A cysteine sits among leucine and alanine side chains on a helix of the polymerase beta nucleotidyltransferase domain-containing protein from Thermoprotei. Beside that helix run a strand and loops rich in aspartate, and together they formed the site for a nanobody design. All the structures and binding outcomes described here came from prediction, and none was measured.

Target sequence: MASARWCPLSEVETFRRLVKERLGSRVLVLTLFGSRAEGRSTAASDVDVAVLPAGGGVEERLALACDVAELASRAFGVPEDRVDIVFLDDESLPIELLFKAVAKGVLIYCRDAELYRDLRLRVTSEYLDFRVFKEKLGLTQAYLRALRRDLVGEGRGAAKGH

Starting nanobody: EVQLVESGGGLVQAGGSLRLSCAASGFISSDSAMTWYRQAPGKEREWVAAILSDGQTLYADSVKGRFTISRDNSKNTVYLQMNSLKPEDTAVYYCNVLRFSEYRIRPAYWGQGTQVTVSS

Here is the predicted structure of the unmutated complex.
Amino acid sequence: MASARWCPLSEVETFRRLVKERLGSRVLVLTLFGSRAEGRSTAASDVDVAVLPAGGGVEERLALACDVAELASRAFGVPEDRVDIVFLDDESLPIELLFKAVAKGVLIYCRDAELYRDLRLRVTSEYLDFRVFKEKLGLTQAYLRALRRDLVGEGRGAAKGH
Amino acid sequence: EVQLVESGGGLVQAGGSLRLSCAASGFISSDSAMTWYRQAPGKEREWVAAILSDGQTLYADSVKGRFTISRDNSKNTVYLQMNSLKPEDTAVYYCNVLRFSEYRIRPAYWGQGTQVTVSS
């Protein structure tokens, strides 16, 4: 066990160590997703990180965004402005993004393995239900999306869809 | 892109006041927050305060009631008024912009920092 970490030092393993040491009391789950999690990254690729905070309000989320960016910057050798943070408890997240972040992502940290497993199962189940619905309506998807926008009148409407 | 220049740091006695400025050059989108961080020697960076695009202000518990963040849009400048300073407030203070886009948060830029030293 003196060399319990026989694997070579990697960016992901460095990130795991930093997150556990620095953020362990502040997060429940943290994953790496996107191109770096899927093995398609370059040195220019963004670092996409998803976080389930342990608690707190907007203040804690702003603080976490900066702290996570600092640690990811150190681990992956990128400027902090190349790190994107998504919060998993944001109820407005599209299910595709949530699935990409949780189920397809690389686990960096979880406080409780059972909590992570339950989250992953819930997100996967919701995603599969969405995919079945989407397939049944695939021929009219663009029309239905446009119709929904007109009928609902959302404050964030399609005109602001960044 | 956006360049940030902090100023207003210095040496002050405990109980005193300082006002930090962060002048931004370039465009800051309506979906951004201007923030202050600080780092004391040998310690991790600590978030201090933020002002959101709608003017809402947020503070770390350690500075609530003593520090006030404000914005002057005509000068594209954010201020941190620091009152009732304590030796524990000694740090380099950094300004930062957080951008919000498509459910994502990204730190956009850090300034070089300004030193605040509070003597007992």

Residues are numbered sequentially along each chain, without an antibody numbering scheme. In the starting model, the nanobody's framework and CDR2 lay against the helix bearing target Cys66, while CDR3 paired with the strand at target Ile85 and reached the surrounding loops. Each round made replacements in the template, the best design up to that point.

Round 1 introduced L98D in CDR3, where the leucine had rested against target Leu62 and Cys66. The variant scored far below the template, and no reliable binding pose emerged. A carboxylate on this nonpolar patch would probably have shed water without finding a charged partner.

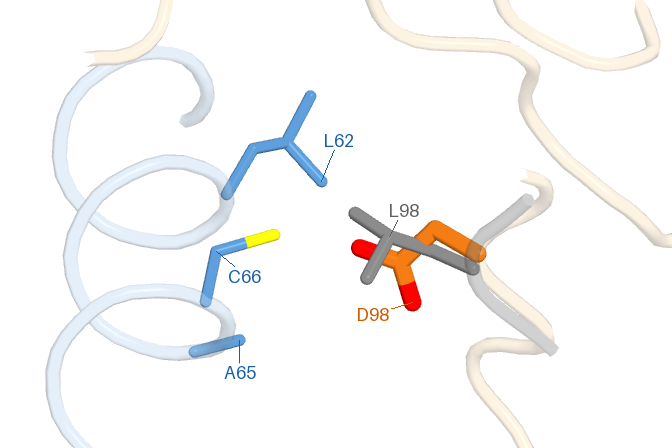
L98D overlaid on the earlier design's pose, with the old side chain in gray, the new one in orange, and target Leu62, Ala65 and Cys66 in blue. Throughout, dashed lines are the polar contacts of just the one model drawn; the text goes by what most predictions agree on, which may be fewer bonds.

Round 2 tested R106Y. This CDR3 arginine had formed salt bridges with target Asp46 and Asp84 and a hydrogen bond to the backbone of Asp81. The design scored far below the template and could not be placed with confidence. Tyrosine offered no positive charge, which the clustered aspartates likely required.

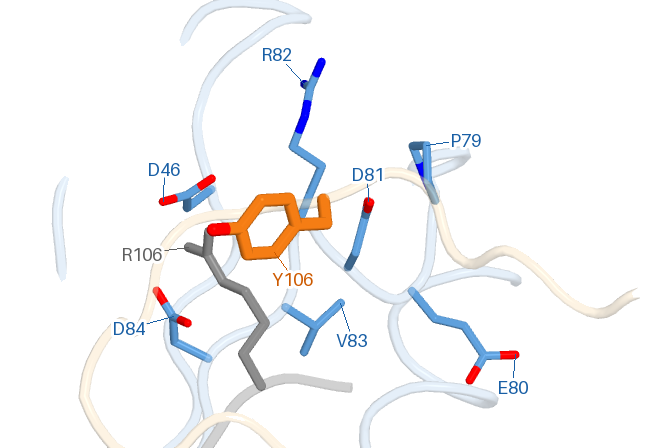
R106Y overlaid on the earlier design's pose, near target Asp46, Asp81 and Asp84.

In round 3, Y103R replaced a CDR3 ring that had lain against target Ser92, Leu93, Pro94 and Leu97. It scored below the template. The arginine hydrogen-bonded to Ser92 and still touched Leu93, but left Pro94 and Leu97, suggesting that a polar bond was poor compensation for the ring's broad contact.

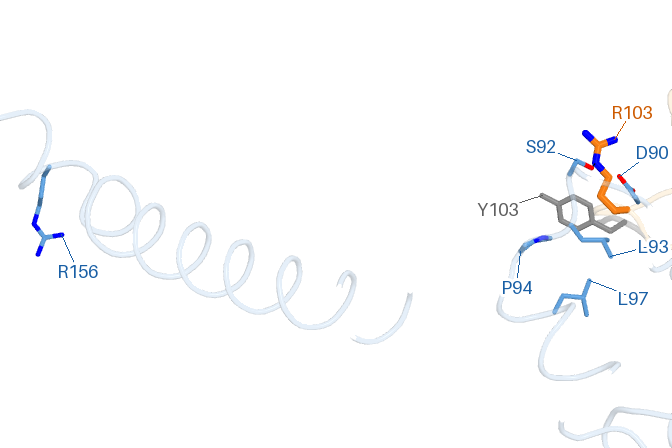
Y103R beside target Ser92, Leu93, Pro94 and Leu97.

Round 4 combined Y103M, at the same ring, with A108G, at a CDR3 alanine that had only grazed target Asp81. The pair scored far below the template, with no dependable pose. Methionine may have fitted the ring's place poorly, or glycine may have loosened the loop; the two effects could not be separated.

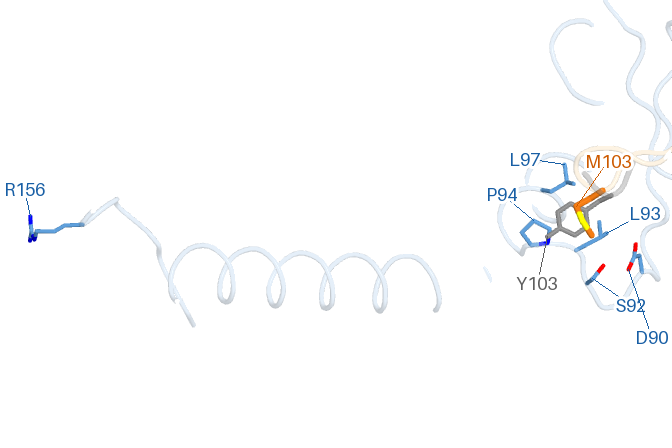
Y103M near target Ser92, Leu93, Pro94 and Leu97.

Round 5 paired R104K with R106Y. Binder Arg104 had made a salt bridge with target Asp48 and leaned on Asp84, one of Arg106's partners. Scoring far below the template, this variant also lacked a credible pose. R106Y alone had done as much, so little could be learned about the lysine.

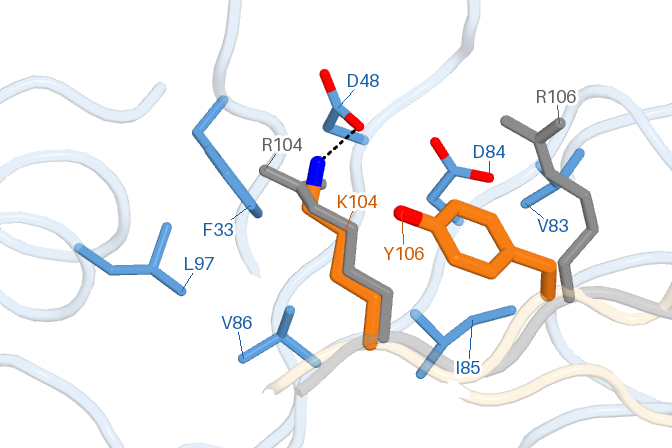
The R104K and R106Y variant, with target Asp48, Asp84 and Val86.

Round 6 brought together L98G, removing the side chain that met target Leu62 and Cys66, and Y103F, removing the hydroxyl from the ring near target Pro94. The result scored far below the template, and its placement was uncertain. Losing the whole leucine side chain was the more drastic change, although neither replacement was tested alone.

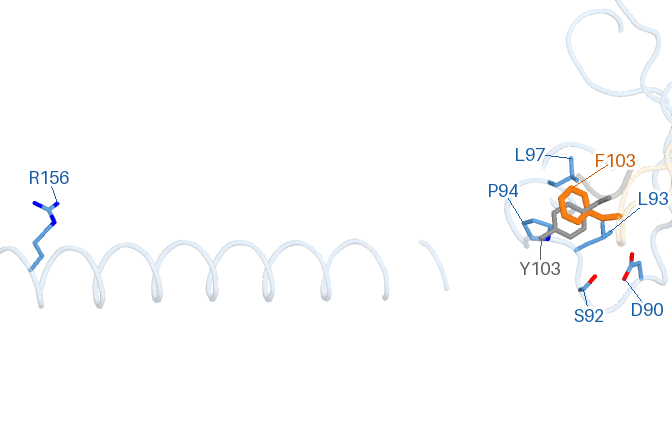
Y103F near target Ser92, Leu93, Pro94 and Leu97.

Round 7 made E102Y at a CDR3 glutamate with no steady hold on the target. It scored below the template. The tyrosine found no lasting partner either, while binder Tyr103 lost contact with target Ser92, Arg104 with target Asp84, and Trp110 its hydrogen bond to target Glu80. The replacement may have acted indirectly, by shifting the loop.

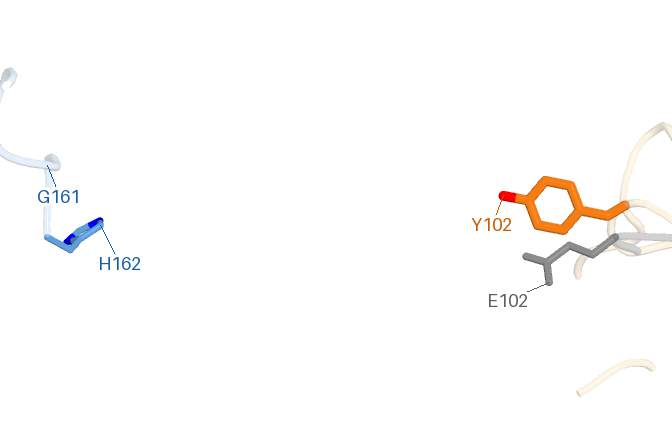
E102Y with target Gly161 and His162.

In round 8, L98S put a small polar residue in place of the leucine against target Leu62 and Cys66. This design scored below the template, though less severely than the aspartate version. Serine only brushed those two residues, and binder Pro107 picked up contact with target Ile85. A neutral side chain was apparently easier to accommodate than a charge, but this one left the patch poorly covered.

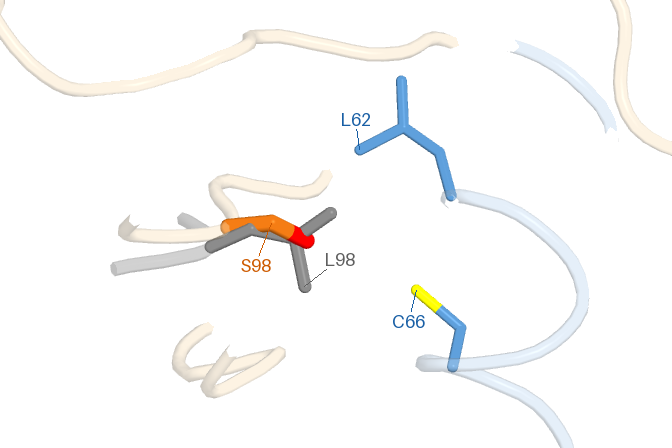
L98S facing target Leu62 and Cys66.

Round 9 moved to CDR2 with L58Y, where the leucine had touched target Val58 and Glu59. The variant scored far above the template and took its place. Tyrosine kept both contacts and also reached target Leu62, so the larger ring probably covered this end of the helix better. That seemed to outweigh several costs: binder Leu98 and Phe100 eased away from target Leu62, Ile105 left target Ala65, and Glu44 came near the like charge of target Glu70.

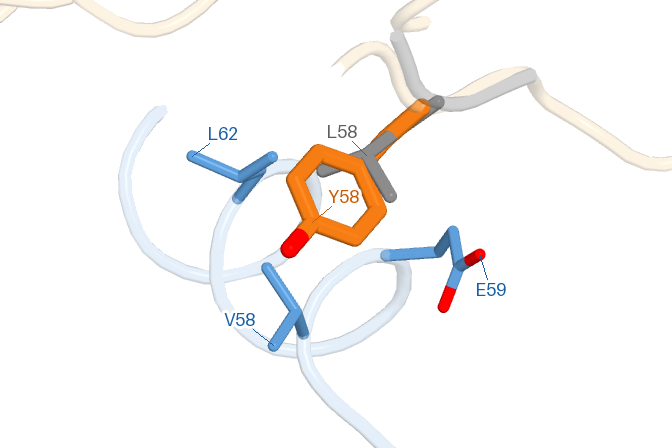
L58Y beside target Val58, Glu59 and Leu62.

Round 10 joined L52F with I105T. Leu52 in CDR2 had made no consistent contact, whereas Ile105 in CDR3 had touched target Phe87 and formed a backbone hydrogen bond with target Ile85. Together they scored above the template, and both were carried forward. Phe52 settled on target Val58 and Leu62, while Thr105 kept the backbone bond but gave up Phe87. Binder Ala50 also met target Leu62, and Tyr37 hydrogen-bonded to that residue's backbone. Fuller coverage of the helix was a plausible cause, but neither replacement was isolated.

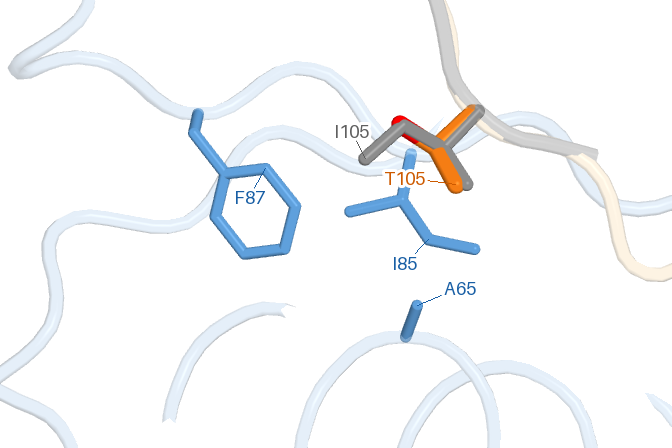
I105T near target Ala65, Ile85 and Phe87.

Round 11 tried T105V and P107N. The threonine had bonded through its backbone to target Ile85, and the proline had rested on target Ala69 and Glu80. The pair scored about level with the template, which was retained. Valine preserved the backbone bond and regained target Phe87, while asparagine traded the proline's contacts for a hydrogen bond to the backbone of target Ala65. The changes may have offset each other, or both may have mattered little.

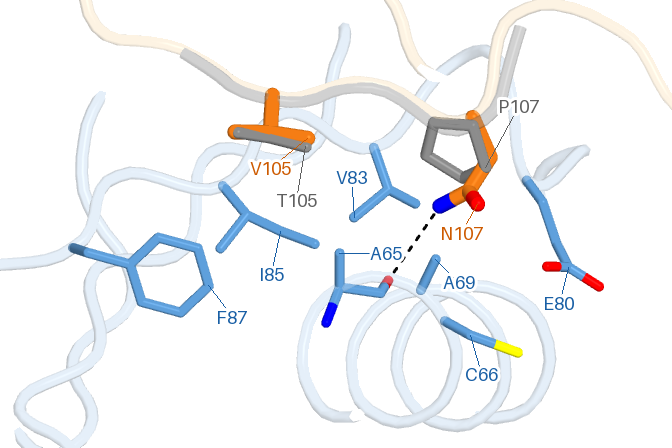
P107N and T105V among target Ala65, Ala69, Glu80, Ile85 and Phe87.

Round 12 examined T57I, at a CDR2 position without a stable target contact. It scored much the same as the template and was not adopted. Isoleucine likewise engaged nothing, so its added nonpolar surface presumably had no partner.

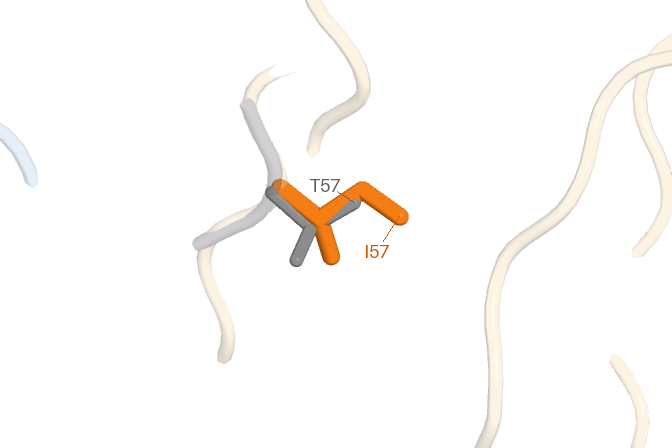
T57I, with no target residue close enough to be drawn.

Round 13 applied F52L and Y58F to the CDR2 rings, both of which had touched target Val58 and Leu62, with Tyr58 also meeting target Glu59. The combination scored below the template. Phe58 kept the tyrosine's contacts, but Leu52 held none, and binder Ala50 slipped off target Leu62. This pointed toward the loss of the ring at 52, without excluding a role for the hydroxyl at 58.

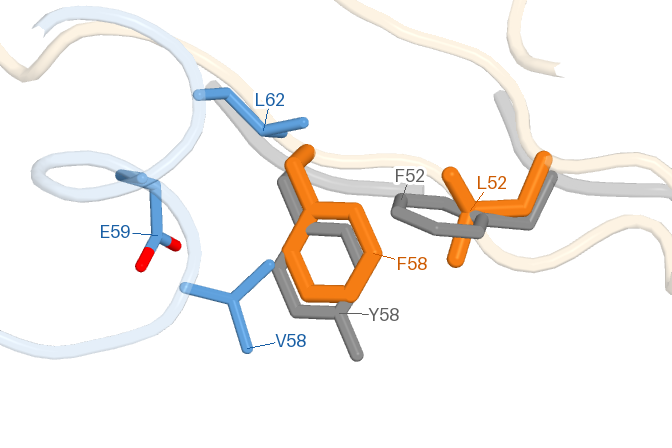
Y58F and F52L beside target Val58, Glu59 and Leu62.

In round 14, R104I replaced the arginine that had paired with target Asp48 and lain against Asp84. It scored below the template. Isoleucine still touched Asp84 but could form no salt bridge, which probably left this acidic surface less well matched.

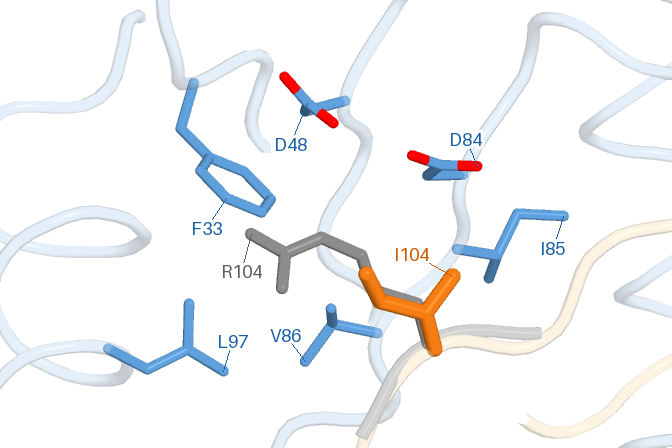
R104I near target Asp48, Asp84 and Val86.

Round 15 made Y58L, restoring the original leucine where tyrosine had spanned target Val58, Glu59 and Leu62. The design scored far below the template, and no trustworthy pose was found. This mirrored round 9 and supported the inference that the ring's reach mattered, even with binder Phe52 present.

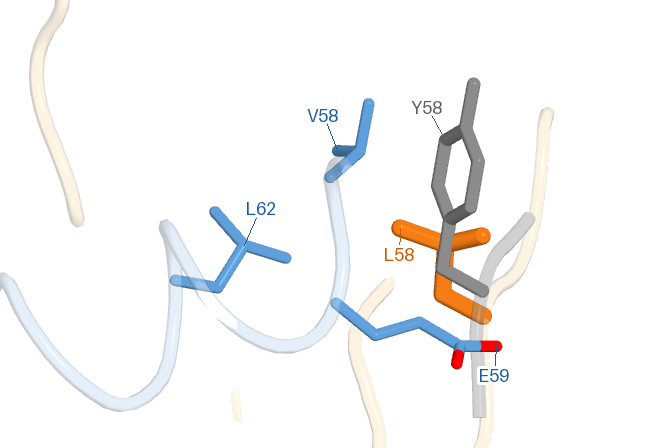
Y58L with target Val58, Glu59 and Leu62.

Round 16 tested L98F, at a leucine that by then only skimmed target Leu62. The variant scored far below the template. Phenylalanine contacted target Leu62, Ala65 and Cys66, but binder Ala50 and Tyr58 both lost Leu62, and Pro107 lost target Glu80. The bulky ring may have propped the surfaces apart, gaining contacts at its neighbors' expense.

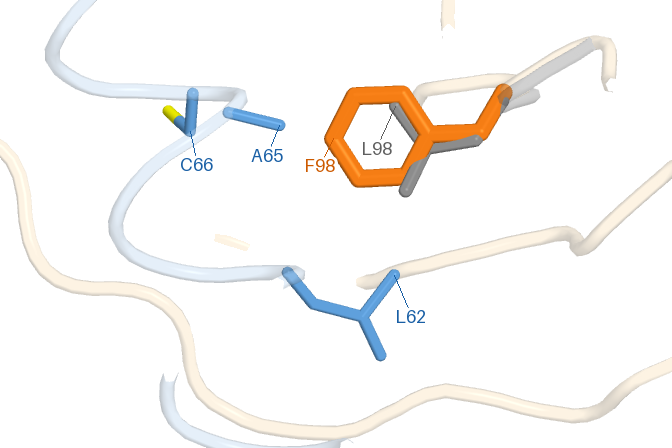
L98F facing target Leu62, Ala65 and Cys66.

The best design overall was the template from round 10, carrying L52F, L58Y and I105T. It scored far above the starting nanobody, and its interface was predicted with confidence.

Final nanobody: EVQLVESGGGLVQAGGSLRLSCAASGFISSDSAMTWYRQAPGKEREWVAAIFSDGQTYYADSVKGRFTISRDNSKNTVYLQMNSLKPEDTAVYYCNVLRFSEYRTRPAYWGQGTQVTVSS

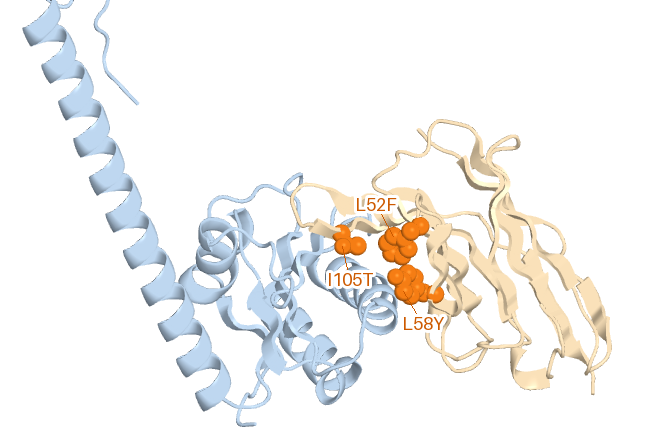
The final complex, with the target in pale blue, the binder in pale orange, and side chains that differ from the start as orange spheres.

The predictions favored aromatic coverage of the helix around target Val58 and Leu62, most clearly by binder Tyr58 and probably also by Phe52. Framework Tyr37, Trp47 and Trp110 extended that cover to target Cys66, although they were never varied. At binder position 98, the medium-sized, nonpolar leucine fared better than a charged, small polar or bulky aromatic residue.

In CDR3, the predictions favored Arg104 and Arg106 against target Asp48, Asp46 and Asp84, and Tyr103 against target Leu93, Pro94 and Leu97. Position 105 kept its backbone bond to target Ile85 with isoleucine, threonine or valine. The changes to avoid were removing positive charge opposite the aspartates, giving up the rings at 58 or 103, and crowding position 98, while new side chains at 57 and 102, which found no partner, brought no predicted benefit.